The binder covered a patch of a bacterial mycothiol acetyltransferase where beta strands lie beside a stretch of loop. The surface offered small hydrophobic side chains, a tyrosine, a histidine and backbone groups available for hydrogen bonding.

The target sequence: MATTRTATSADLRFMVHVLCLAVGGPSGPLSVQECHDDPVLAHYLDLWTPSQIGLICSAEGRPVGACWLTLRPAEDPGLGYVAPGIPELIIGIAPDAREQGHGSFLLASTLQAADAAGVRSVSLAVDAEDLRTAALFQNAGFTAVGHNGDRTIMLRVA

The starting design, a 69-residue minibinder: MLSLKEIFELFLKANPDIRKEFERRKEEIRRRKGEVTYSDILKLIVEFVKKYEDKYFDFNREVRKKENQ

Folding the sequences together gives this model.
Amino acid sequence: MATTRTATSADLRFMVHVLCLAVGGPSGPLSVQECHDDPVLAHYLDLWTPSQIGLICSAEGRPVGACWLTLRPAEDPGLGYVAPGIPELIIGIAPDAREQGHGSFLLASTLQAADAAGVRSVSLAVDAEDLRTAALFQNAGFTAVGHNGDRTIMLRVA
Amino acid sequence: MLSLKEIFELFLKANPDIRKEFERRKEEIRRRKGEVTYSDILKLIVEFVKKYEDKYFDFNREVRKKENQ
């Protein structure tokens, strides 16, 4: 059985690994060094604070994933940038915990927390070839609204 | 990097018939609600992106290419 809890500063090390999973490609996750060295990637966590929406998903007594929103300034857009004031969402599930519904559960829980906090719009980027993950976001209310290289930008408006 | 709204404004400028339709829909929202909020605009943009999907995405791709030049 999976549960979620609010992410705190104590979770940042775990969230770095989740970031590397989330922004990785067909060759697997990026290294921690690669995510750290690219400001576009690093700023998803460097600009995140516990006052922003973030959840940790646990299963079988251990963390298996994280999902969080980072508000980025217009001059420092992320991969899924849509407009000033719209935070970008990062989500990742550990490979050994995938395909058990944890991603869907974590995403829904995070969006419910965002809705409760008055966050009216959320965007993200997904690999254009990752049709399964795109469908997961579509089922959660996201719509494709543009491209960023090999990624599709998706937007959810509550 | 251009925002969704900025790209969509360029799209509307390039497609006057679609722009006329978009403005009519904004006026309908104003009549019903008394105002048009930022959230209303984003929802309407999403609706139009879906309605004109192929044309919009071809346009979006070309704008993004020019940003990288």

Every structure and outcome here was computed, and none comes from a binding measurement.

At the start, the binder's M1, S3 and L4 lay against the target's loop around Y81, V82 and A83, with L4 and V82 joined by a backbone hydrogen bond. The binder's third helix ran across the strands, meeting target residues T143 to H147, as well as V157 and A158. Each mutant was built on the running best and compared with it.

F8M ranked better and became the running best. Position 8, in the binder's first helix, made no steady contact with the target as either phenylalanine or methionine, and the binder's Y56 lost its packing on target V145. The contacts did not explain the gain, though a more flexible side chain may have suited the binder's own packing.

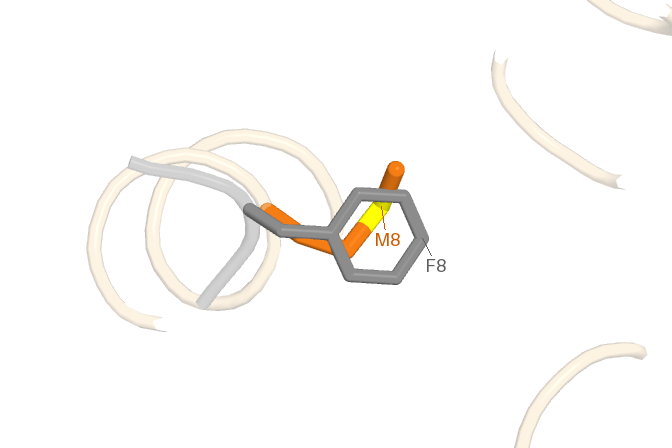
F8M, with no target residue near enough to draw; close-ups show the old side chain in gray, the new one in orange and target residues in blue. These views use one predicted model apiece and draw its polar contacts as dashes; the text counts only contacts that most of the models share.

With Y38F, computed binding went up, and the substitution was kept. In the third helix, the tyrosine had grazed the target's A83 and P84, while the phenylalanine grazed A83 and I86. Dropping a hydroxyl plausibly suited these nonpolar neighbors. Elsewhere, binder S3 moved from target A83 to Y81, binder Y56 regained V145, and binder N60 settled against G146, so the benefit may have been partly indirect.

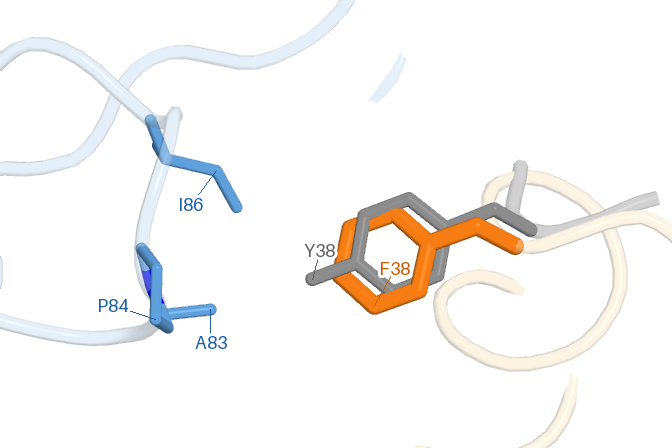
Y38F beside target residues A83, P84 and I86.

L42M + R64N ranked worse. Methionine packed against the target's I86 and V157, which leucine had only brushed. Further along the third helix, however, the shorter asparagine gave up arginine's hydrogen bond to the backbone of target H147. Binder M1, S3 and Y56 also lost some packing. The missing hydrogen bond was a plausible cause, but the two substitutions could not be judged separately.

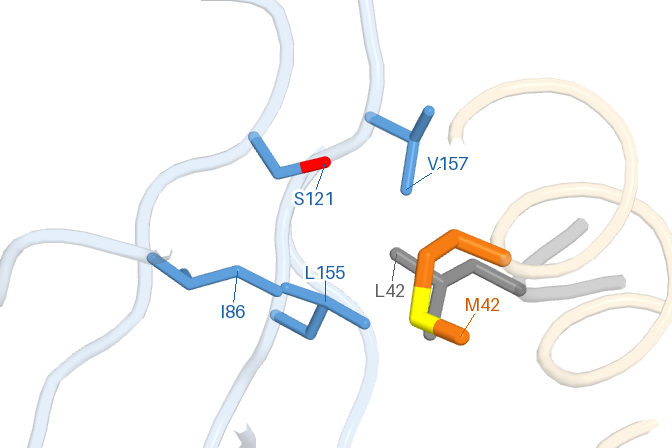
L42M among target residues I86, S121, L155 and V157.

M1L lowered computed binding. In the running best, the binder's first residue lay against the target's Y81 and N148. Leucine kept Y81 but traded N148 for P77. Perhaps the longer, unbranched methionine was better at spanning the gap between loop and strand.

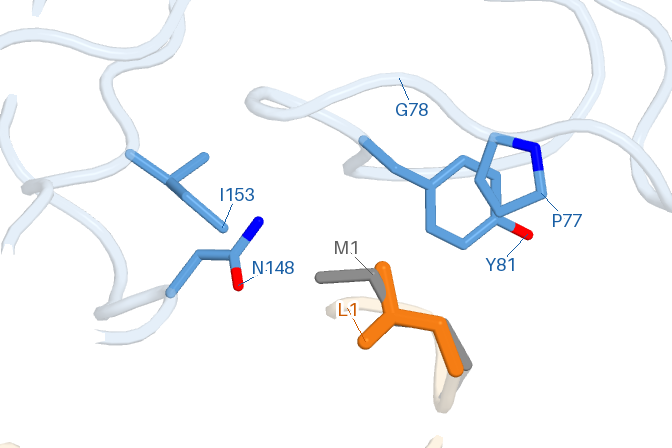
M1L with target residues P77, G78, Y81, N148 and I153.

R64L ranked worse. Leucine packed on target H147, but a hydrocarbon side chain could not replace arginine's hydrogen bond to that residue's backbone. One turn back along the helix, binder N60 lost both its own bond to H147 and its contact with G146, and binder Y56 slipped off V145. This suggested that the arginine had helped hold the end of the helix against the strand.

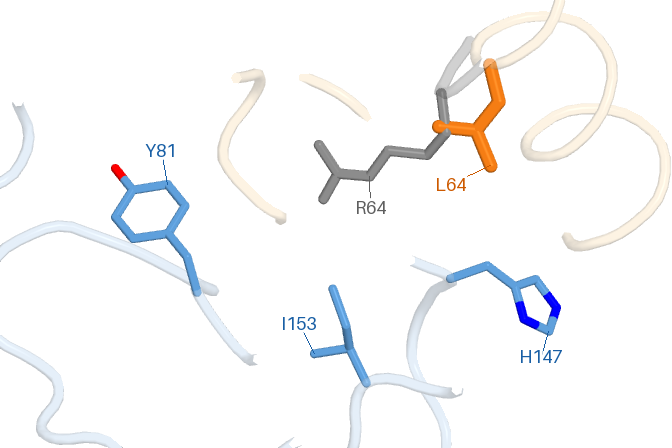
R64L near target residues Y81, H147 and I153.

N60F sent computed binding sharply down. Asparagine had rested on target G146 and hydrogen-bonded to the backbone of H147. Phenylalanine has no polar group for that job, and the binder adopted a different pose, with the ring against the target's P84 and G85. A bulky nonpolar ring apparently did not fit the original arrangement.

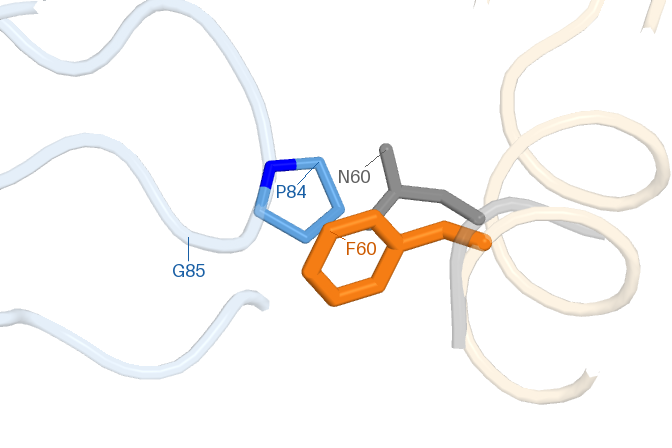
N60F with target residues P84 and G85, the old binder laid onto the new pose.

The K43E mutant ranked worse. Lysine, in the third helix, had packed on target V157 and hydrogen-bonded to the backbone of A158. Glutamate preserved the packing but not the bond, and binder S3 lost target Y81. Lysine's amino group can donate a hydrogen bond to a backbone oxygen, which a charged carboxylate cannot do.

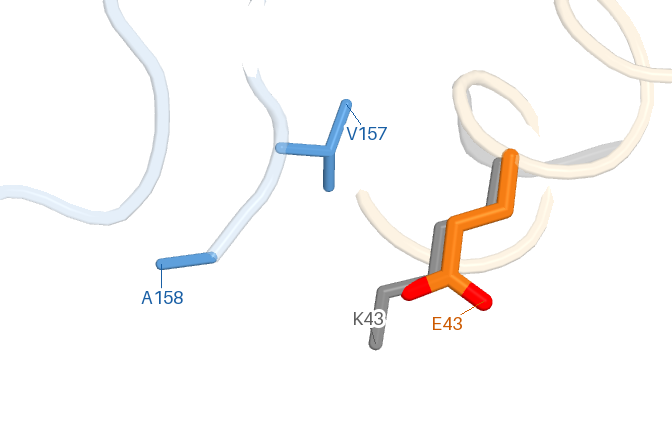
K43E next to target residues V157 and A158.

N60Y ranked far worse. As with phenylalanine, the pose changed, and the ring ended up on the target's P84 and G85 instead of G146 and H147. Tyrosine does carry a hydrogen-bonding group, but at the far end of a large ring it was probably misplaced to stand in for asparagine's amide.

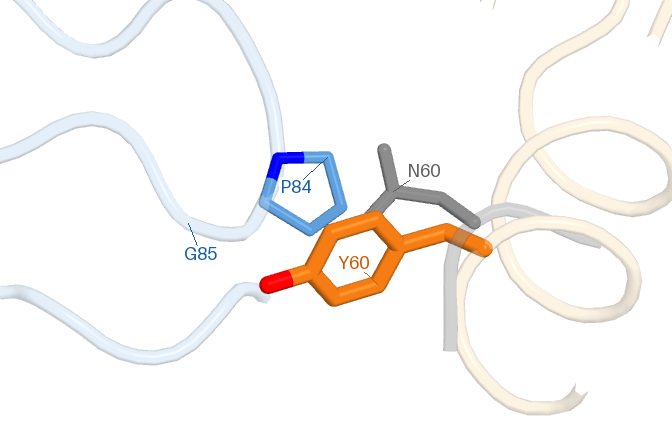
N60Y with target residues P84 and G85, the old binder laid onto the new pose.

Computed binding went down with K43G. Without a side chain, this position lost the hydrogen bond to target A158 and kept only a faint contact with V157, although binder S3 picked up target A83. Glycine also tends to destabilize helices, but the loss it shared with glutamate was the bond to A158.

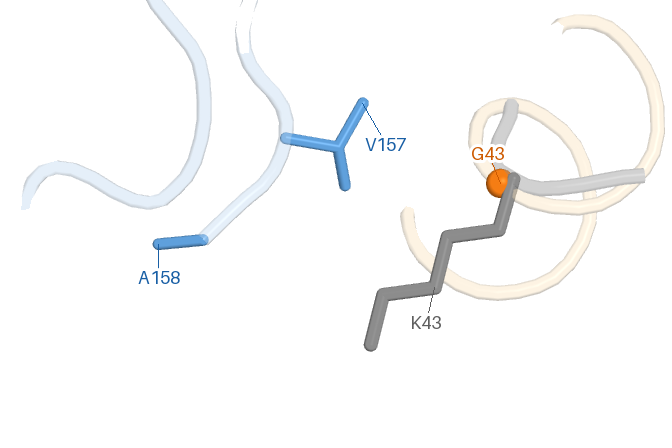
K43G next to target residues V157 and A158.

R64G brought a large drop in computed binding. Glycine made no steady contact with the target, binder N60 again lost its hold on G146 and H147, and binder S3 lost Y81. Leucine had at least offered packing and good helix propensity, and the absence of both may explain the steeper fall.

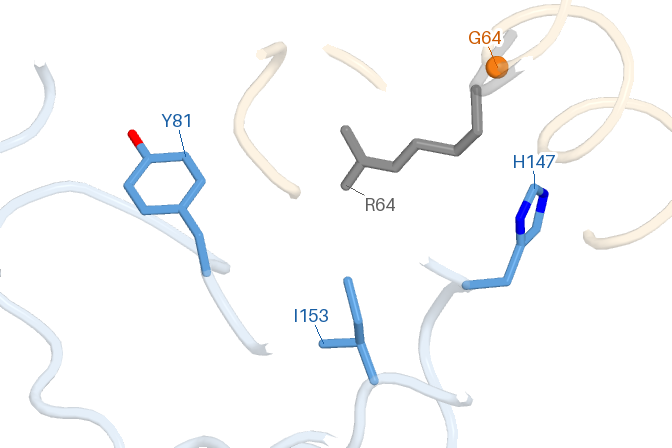
R64G near target residues Y81, H147 and I153.

R61T ranked worse. This third-helix arginine had both packed on and hydrogen-bonded to target H147, which the short threonine hardly reached. Binder L42 gained packing on V157 and S3 shifted from Y81 to A83, while Y56 and N60 lost their packing on the target's V145 and G146. Too little reach toward H147 may have loosened this part of the helix.

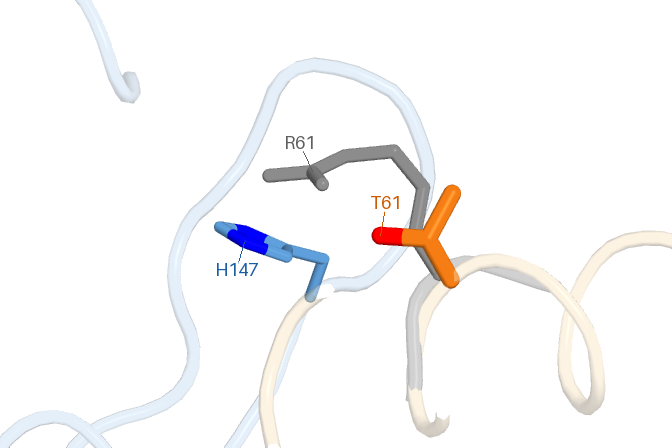
R61T beside target residue H147.

K43P + F57I ranked far worse. Proline lost the bond to target A158 and most of the contact with V157, and it is poorly tolerated inside a helix. At binder position 57, phenylalanine had lain along the target strand from A144 to H147, whereas isoleucine reached only H147. New contacts from binder L42 to V157 and from N60 to the V145 backbone did not compensate. Either substitution could have done much of the damage.

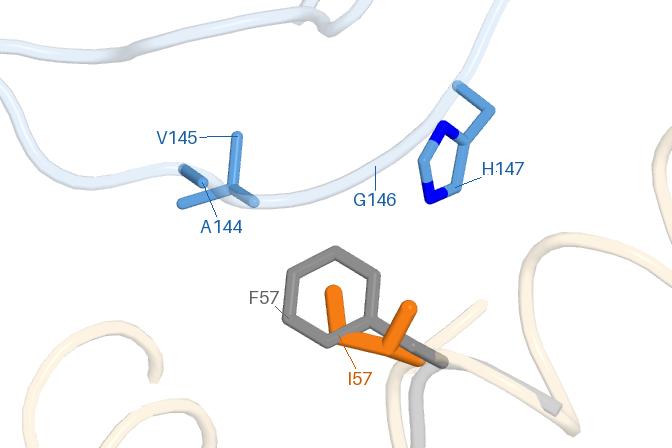
F57I along target residues A144, V145, G146 and H147.

K5P + Y56W raised computed binding, and both were carried forward. Lysine had made no steady target contact, while proline lightly touched the target's V82 and A83, and binder S3 gained packing on A83. Proline is often comfortable at the start of a helix and may have steadied this segment. In the third helix, tryptophan kept tyrosine's hydrogen bond to the backbone of target V145, presumably through its ring NH, but lost the packing on that residue. Which substitution supplied the gain remained open.

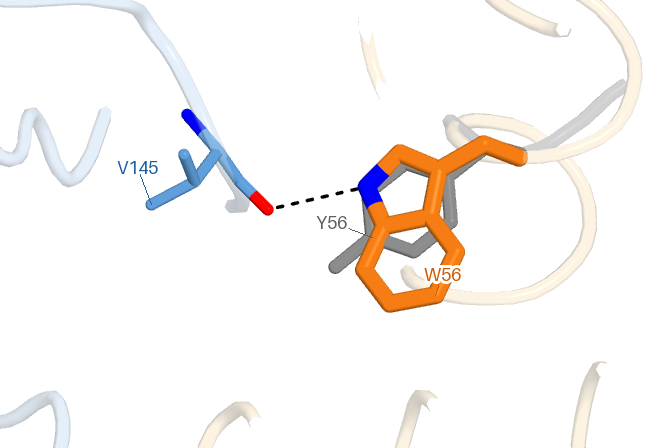
Y56W beside target residue V145.

L4I + R61I left the ranking about the same and was not kept. At binder position 4, isoleucine preserved the backbone bond to target V82 and the packing on V82 and V145. By now binder R61 only skimmed target H147, so there may have been little to lose, and its replacement packed on that residue. Added packing from binder P5 on A83 and L42 on I86 brought no net advantage.

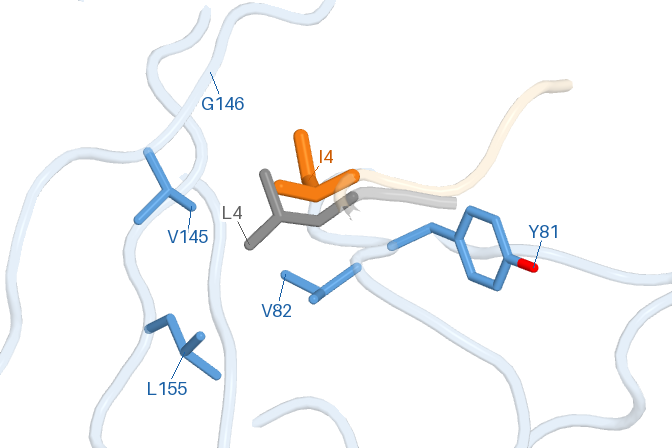
L4I among target residues Y81, V82, V145, G146 and L155.

V49I made no real difference to computed binding, and the running best stood. In the third helix, valine had just touched the target's A144 and V145, and the slightly larger isoleucine packed on V145. There seemed to be room for the extra carbon but little reward for it.

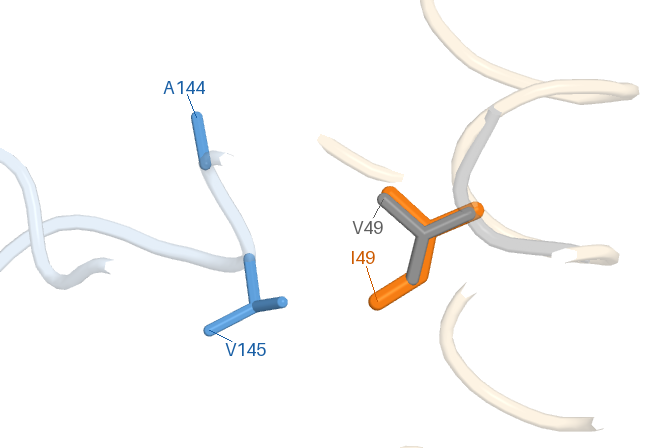
V49I beside target residues A144 and V145.

N60H ranked about level with the running best and was not adopted. Histidine kept the contact with target G146 and the hydrogen bond to the H147 backbone, and it added packing on H147. Its compact ring holds polar nitrogens near where asparagine holds its amide, which may be why it preserved what phenylalanine and tyrosine had lost.

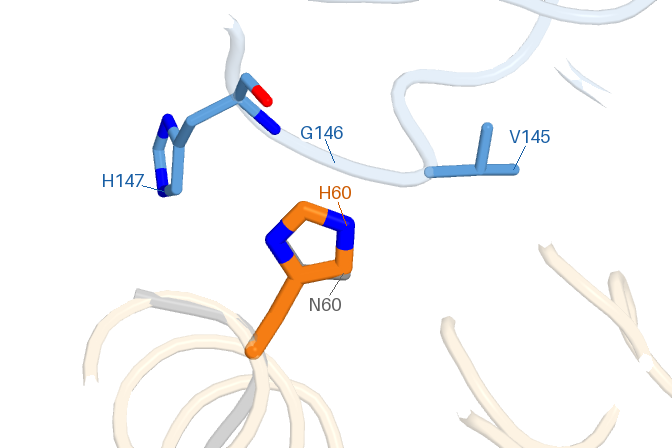
N60H with target residues V145, G146 and H147.

The best design overall carried K5P + F8M + Y38F + Y56W. It ranked far better than the start and had a confidently predicted interface.

Its sequence: MLSLPEIMELFLKANPDIRKEFERRKEEIRRRKGEVTFSDILKLIVEFVKKYEDKWFDFNREVRKKENQ

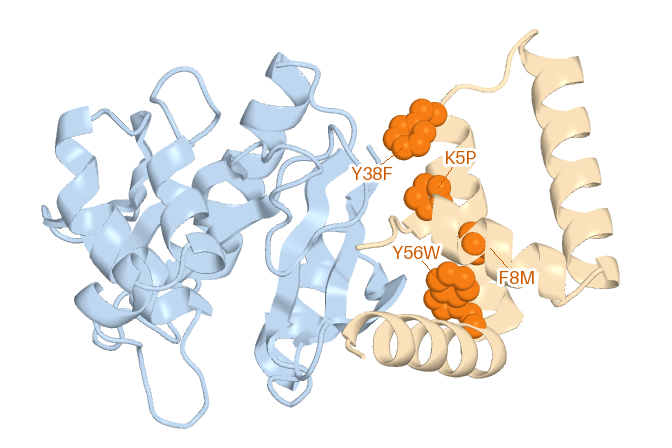
The final complex, with the target in pale blue, the binder in pale orange and the side chains that differ from the start as orange spheres.

For this target, the predictions favored a binder that paired hydrogen bonds to the target's backbone with packing on its small side chains. At the loop, that meant methionine at binder position 1 against Y81, and leucine or apparently isoleucine at position 4 against V82 and V145. Along the strands, it meant lysine at 43 reaching A158, an aromatic hydrogen-bond donor at 56 for V145, and a compact polar residue, asparagine or histidine, at 60 for H147. Binder F57 covered A144 to H147, though it was never changed alone, and V46 and K50 rested on target T143 untested. Arginine was preferred at 64, and over threonine at 61, although neither arginine made a firm contact in the final model. Away from the main contacts, the models favored methionine at 8, phenylalanine at 38, and proline at 5 together with tryptophan at 56. They argued against phenylalanine or tyrosine at 60, glycine at 43 or 64, and giving up a hydrogen bond to the target's backbone in exchange for hydrophobic packing.